Mutating a minibinder against a DUF5666 domain-containing protein

The target is a DUF5666 domain-containing protein from Pseudomonadota.

Target sequence: MSLRSTAILVAALAIAAGTATAWAHHGWSWAEAEQMQLRGVVKQVQIAPPHPWLDVQTADDGLWRVELGNPSQTQRAGFVEGSAKPGDAVVATGNRSQDRAEKRMKAVQISVGGKTYDIYPERIRR

Starting binder sequence: SDERIERRMERLREDPGMSVEELRRLVAVAIEGAEGDEERRRRVKERLNRMLDRLQEEREREQQ

All structures and binding outcomes described here are computed predictions, not laboratory measurements.

1. Is the R40L+L55Q+E62I variant predicted to bind better than the starting design, worse, or the same? Worse. The three binder residues sit in helix 3 and make no lasting contact with the target, yet the variant cannot be placed on it reliably. The contacts do not explain why.

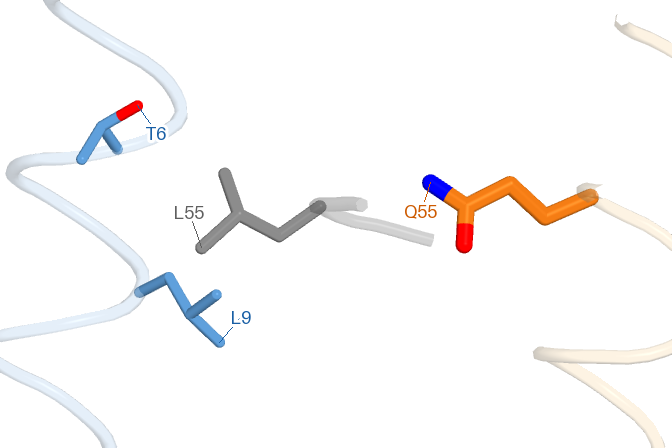
L55Q overlaid on the earlier pose, with the old side chain gray, the new one orange, and target Thr6 and Leu9 blue. These views use one predicted model apiece and draw its polar contacts as dashes; the text counts only contacts that most of the models share.

2. Is complex formation favoured or disfavoured by R8N+G17N? Strongly favoured, the prediction says. Binder Arg8 in helix 1 has no steady partner, whereas Asn8 hydrogen-bonds to the backbone of target Ala59 and rests against Ala59 and Asp60. In the binder's loop, Gly17 only grazes target Lys43, while Asn17 makes a backbone hydrogen bond to it. The binder also shifts position. The new bonds plausibly anchor it, though neither mutation is tested alone. Both are carried forward.

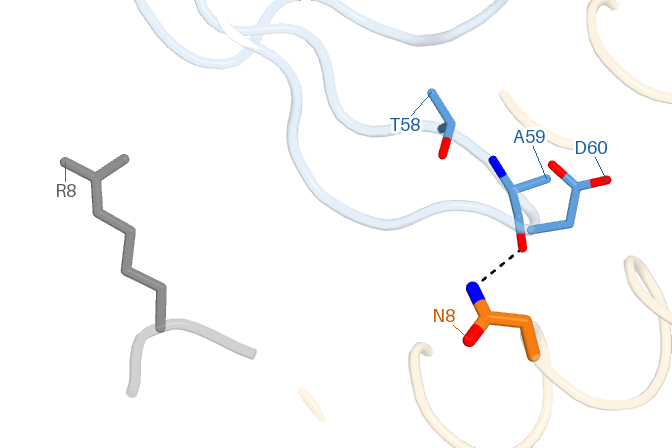
R8N with target Thr58, Ala59 and Asp60, the old binder overlaid on the new pose.

3. Will the target be bound less tightly after I5T+M9I+A30S? No, about as tightly in the model. In binder helix 1, Thr5 only brushes target Ala59 and Asp60, where Ile5 packs, but Ile9 meets Ala59 more fully than Met9. Binder residue 30 skims Ala59 either way. Binder Asn8 loses its hold on Ala59, and binder Leu26 leaves target Gln57. Gain and losses may cancel, and the mutations are not kept.

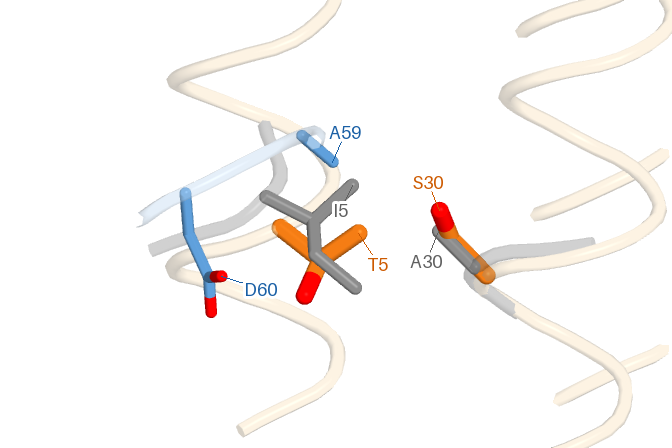
I5T and A30S with target Ala59 and Asp60.

4. What happens to binding in the M9Q+N17D+L26Y variant? It is predicted to fall sharply, and no dependable bound arrangement emerges. In the best design so far, Leu26 of helix 2 nestles among target Gly40, Val41, Gln57, Thr58 and Ala59, where a tyrosine ring may be too bulky. However, binder Asn17, bonded to target Lys43, and binder Met9, close to target Ala59, change too.

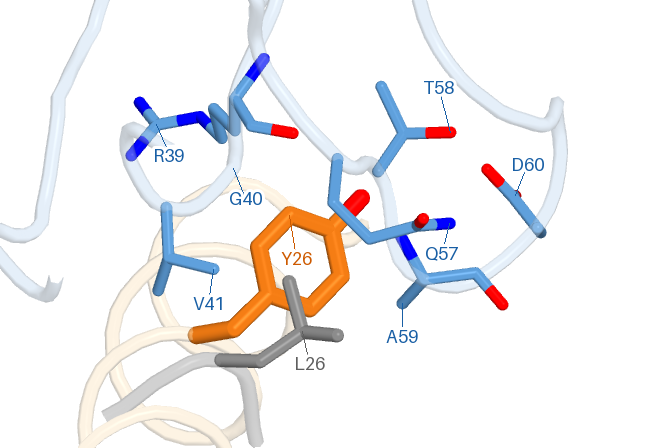
L26Y overlaid on the earlier pose, with target Arg39 to Val41 and Gln57 to Asp60.

5. Is L26I+E35D better, worse or the same for binding, compared with the best design so far? Far worse, as computed, and the binder's placement becomes uncertain. Its loop residue Glu35 has no regular target contact, so suspicion falls on its Leu26. Isoleucine is equally large and hydrophobic but branches nearer the backbone, which suggests that the patch around target Val41 and Thr58 selects for shape.

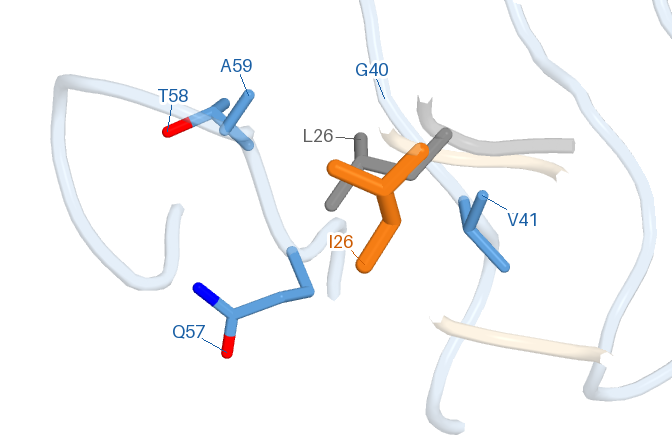
L26I with target Gly40, Val41 and Gln57 to Ala59.

6. Does E10Q+D15N+K45A favour or disfavour the complex? It is predicted to disfavour it. These binder positions, in helix 1, a loop and helix 3, make no steady target contact before or after, so the interface offers no explanation. Removing three charges might unsettle the binder's own fold.

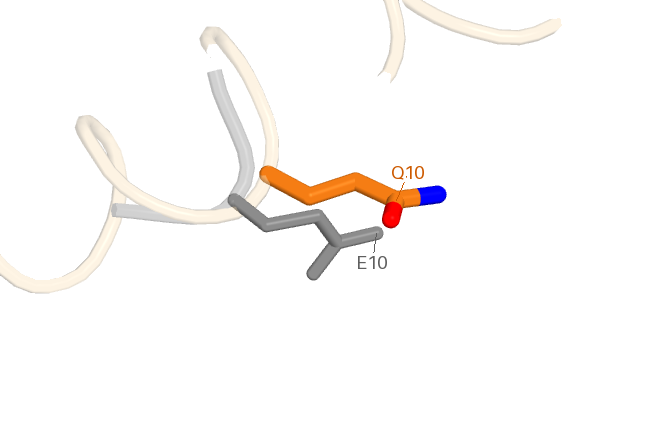
E10Q, with no target residue near enough to draw.

7. Will E14Q+M18V loosen the hold on the target? Yes, greatly, in the prediction, and no trustworthy complex is found. Binder Met18 reaches from the loop to lie against target Lys43 and Gln57, whereas Glu14 in binder helix 1 has no stable partner on the target. Short, branched valine probably cannot match methionine's flexible reach.

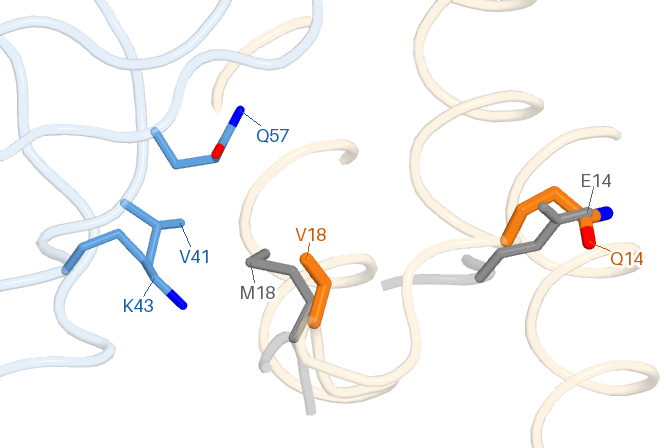
M18V and E14Q with target Val41, Lys43 and Gln57.

8. What happens to binding with D2L+I5T+A30S? It is expected to go up. Binder position 2 makes no steady contact either way, Thr5 keeps the packing of Ile5 against target Ala59 but not Asp60, and binder residue 30 still only grazes Ala59. Binder Asn8 stops packing against that alanine. These contacts do not account for the gain. Round 3 shares I5T+A30S without improving, so Leu2 may matter indirectly, but that round also includes M9I. All three mutations are kept.

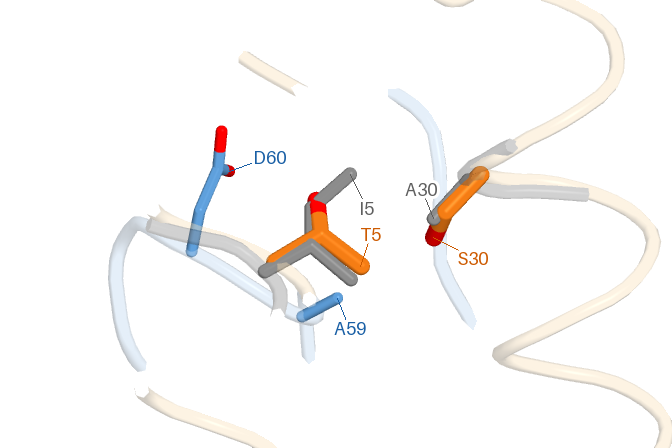
I5T and A30S beside target Ala59 and Asp60.

9. Does L12S+R25H+G33Q bind better than the best design so far, worse, or the same? Much worse by prediction, with no settled position on the target. Arg25 in binder helix 2 lies against target Gly87 and hydrogen-bonds to its backbone, which the shorter histidine may not reach. Binder Leu12 lightly touches target Gln57 to Ala59, and binder Gly33 skims target Arg39, so their replacements could also contribute.

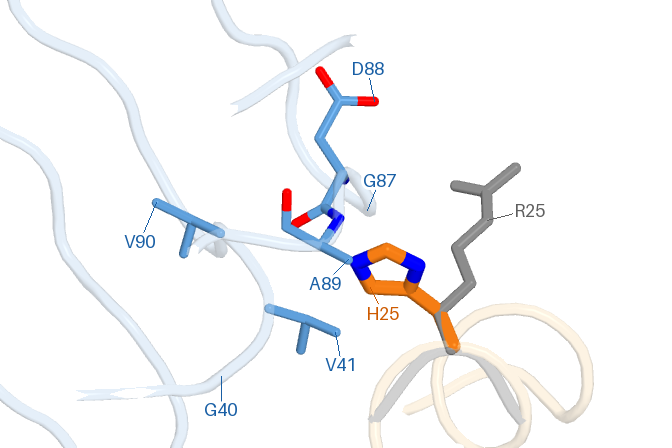
R25H overlaid on the earlier pose, with target Gly40, Val41 and Gly87 to Val90.

10. Is association favoured or disfavoured by R4K+V29L+G33Q? Heavily disfavoured in the model. Binder Val29 makes a backbone hydrogen bond to target Arg39 and packs against Arg39, Gly40 and Ala89; Leu29 retains only the last two. Binder Lys4 touches target Asp60 without the salt bridge that Arg4 forms. Binder Gln33 gains packing against Arg39, apparently too little to compensate.

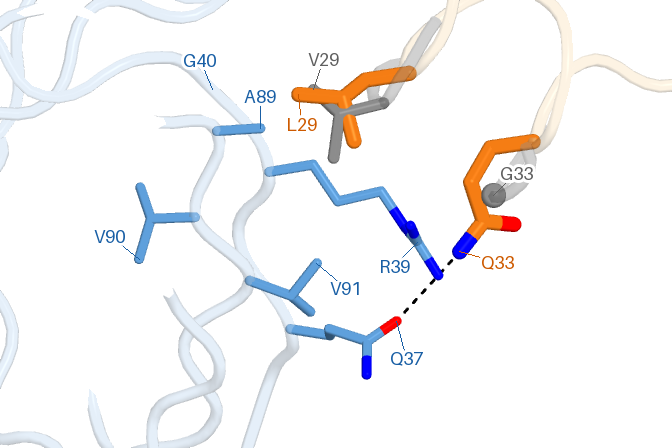
V29L and G33Q with target residues including Arg39, Gly40 and Ala89.

11. Will the target be held less tightly after N8W+L26S? Yes, predicted binding is far weaker, and the bound geometry is unresolved. Small, polar serine is unlikely to cover target Gly40, Val41, Thr58 and Ala59 as binder Leu26 does. Bulky tryptophan may also fit poorly where binder Asn8 bonds to the target backbone at Ala59.

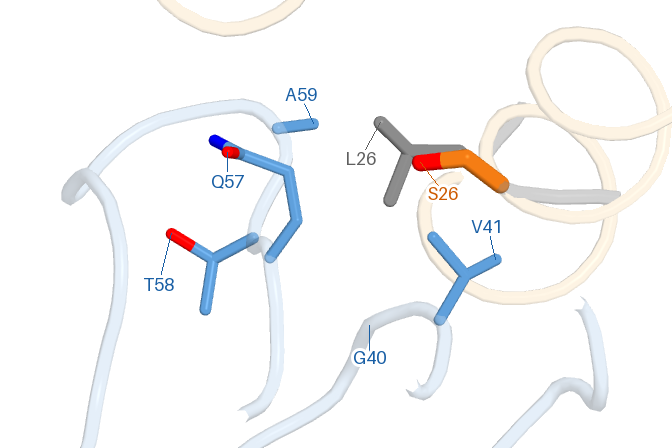
L26S overlaid on the earlier pose, with target Gly40, Val41 and Gln57 to Ala59.

12. What does L12N+E22N do to binding? Computed binding drops steeply. Binder Asn12 turns a glancing contact into hydrogen bonds with target Gln57 and the Ala59 backbone, and binder Asp15 gains a salt bridge to target Lys43. But neutral Asn22 in binder helix 2 loses the Glu22 salt bridge to that lysine and only brushes target Val41 and Gly87. Binder Asn8 and Asn17 also lose their hydrogen bonds. The new polar contacts seem a poor trade for the old.

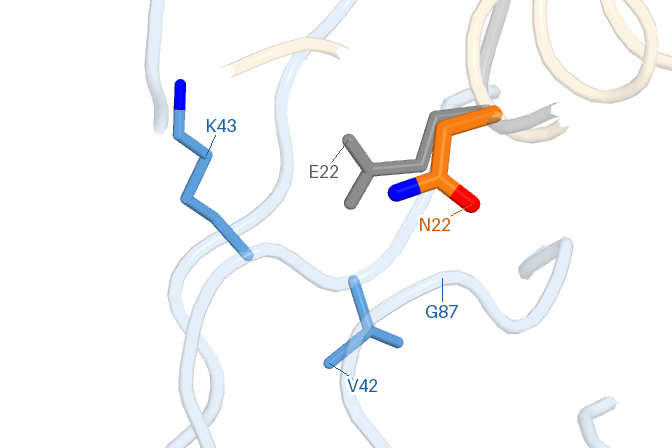
E22N with target Val42, Lys43 and Gly87.

13. Is R4E+T5I+G33D a better, worse or equal binder? Worse, according to the prediction. Binder Asp33 gains a salt bridge to target Arg39, and binder Ile5 adds packing against target Asp60. However, binder Glu4 puts a negative charge beside Asp60, in place of the Arg4 salt bridge. That repulsion plausibly outweighs the gains.

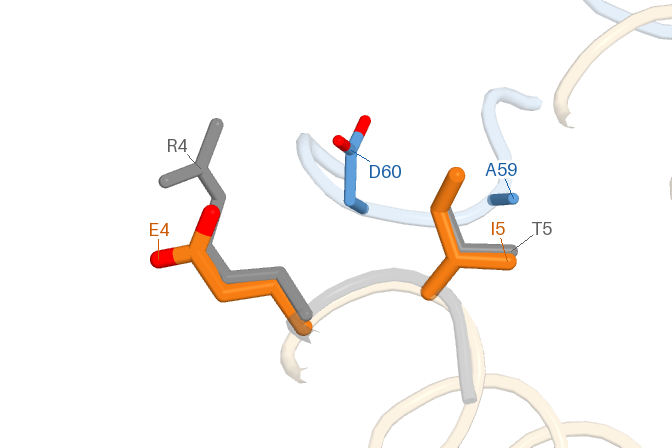
T5I and R4E with target Ala59 and Asp60.

14. Is the complex favoured or disfavoured by S1A+V29M+G33N? Strongly disfavoured, as modelled, with no convincing binding mode. Long methionine may not fit where compact binder Val29 meets target Arg39, Gly40 and Ala89, echoing leucine in round 10. Both rounds also replace binder Gly33, however, and this one alters binder Ser1, which has a backbone hydrogen bond to target Asp60.

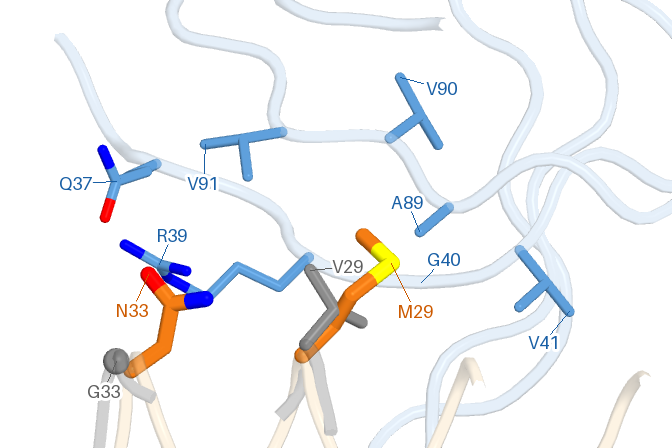
V29M and G33N overlaid on the earlier pose, with target residues including Arg39, Gly40 and Ala89.

15. Will the target be bound less tightly after M9I+R13A+R42Q? No, more tightly, the model predicts. Binder Ile9 packs against target Ala59, where Met9 now has no steady contact; binder positions 13 and 42 stay out of the interface. Binder Thr5 and Asn8 gain hydrogen bonds to target Asp60, with Thr5 also packing against it, while the binder's Arg4 salt bridge and Asn8 bond to Ala59 disappear. Helix 1 may sit more snugly this way, though no single mutation can take the credit. All three are kept.

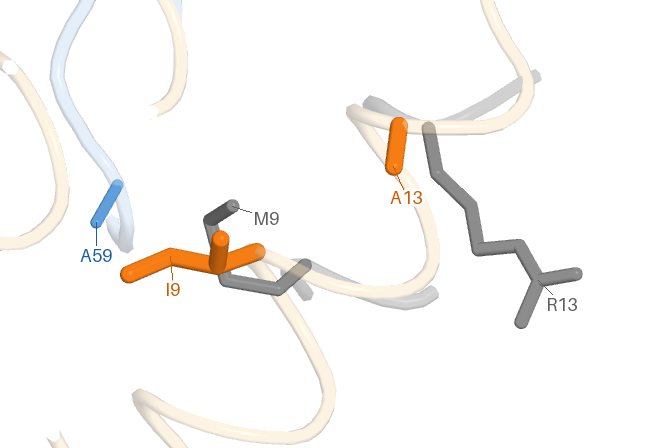
M9I and R13A with target Ala59.

16. What happens to binding in the L26A+S30A variant? It is expected to fall a long way, and the binder finds no reliable seat. Its Ser30 only skims target Ala59, so the likelier cause is trimming binder Leu26 to a methyl group, too small to cover target Gly40, Val41, Thr58 and Ala59.

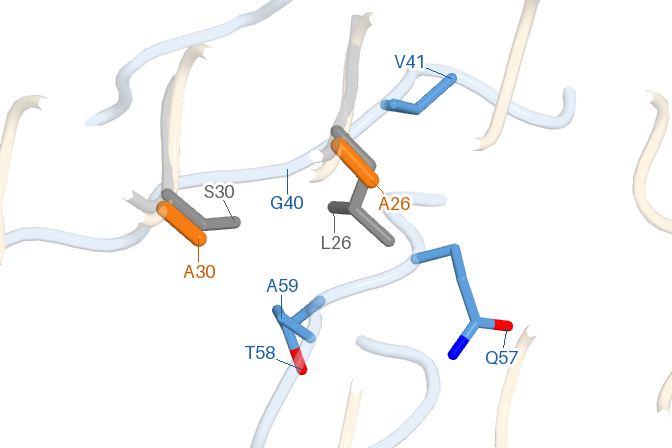
L26A and S30A with target Gly40, Val41 and Gln57 to Ala59.

The best design overall comes from round 15. It carries D2L+I5T+R8N+M9I+R13A+G17N+A30S+R42Q and is predicted to bind far better than the start, with a confidently modelled interface.

Final binder sequence: SLERTERNIERLAEDPNMSVEELRRLVAVSIEGAEGDEERRQRVKERLNRMLDRLQEEREREQQ

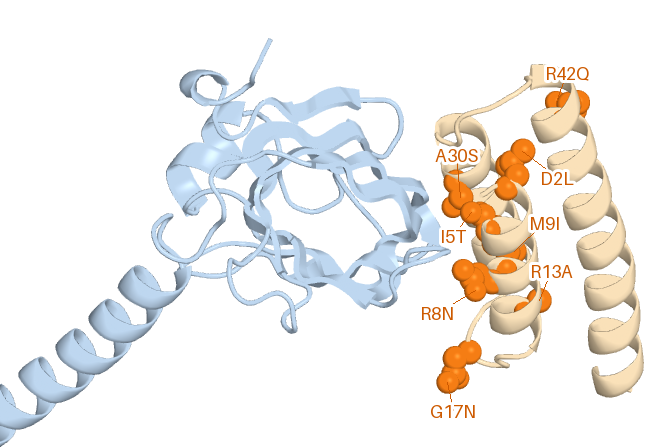
The final complex, with the target pale blue, the binder pale orange and side chains that differ from the start as orange spheres.

The predictions favour a helix 2 that lays leucine at binder position 26 over target Gly40, Val41, Thr58 and Ala59, and compact valine at 29 against target Arg39, Gly40 and Ala89. Complementary charges lie alongside: binder Glu22 pairs with target Lys43, and binder Arg25 with target Asp88 while bonding to the Gly87 backbone. In the binder's loop, they favour Asn17, with its backbone bond to target Lys43, and long, flexible Met18 against target Lys43 and Gln57. In binder helix 1, they favour small hydrogen-bonding side chains at 5 and 8 for target Asp60, and hydrophobic isoleucine at 9 for target Ala59.

They disfavour enlarging, shrinking or reshaping binder Leu26, lengthening Val29, shortening Met18 or Arg25, neutralising Glu22, and adding a side chain at Gly33, as well as placing an acid beside target Asp60. Each of these cautions is an inference from mutations made in combination.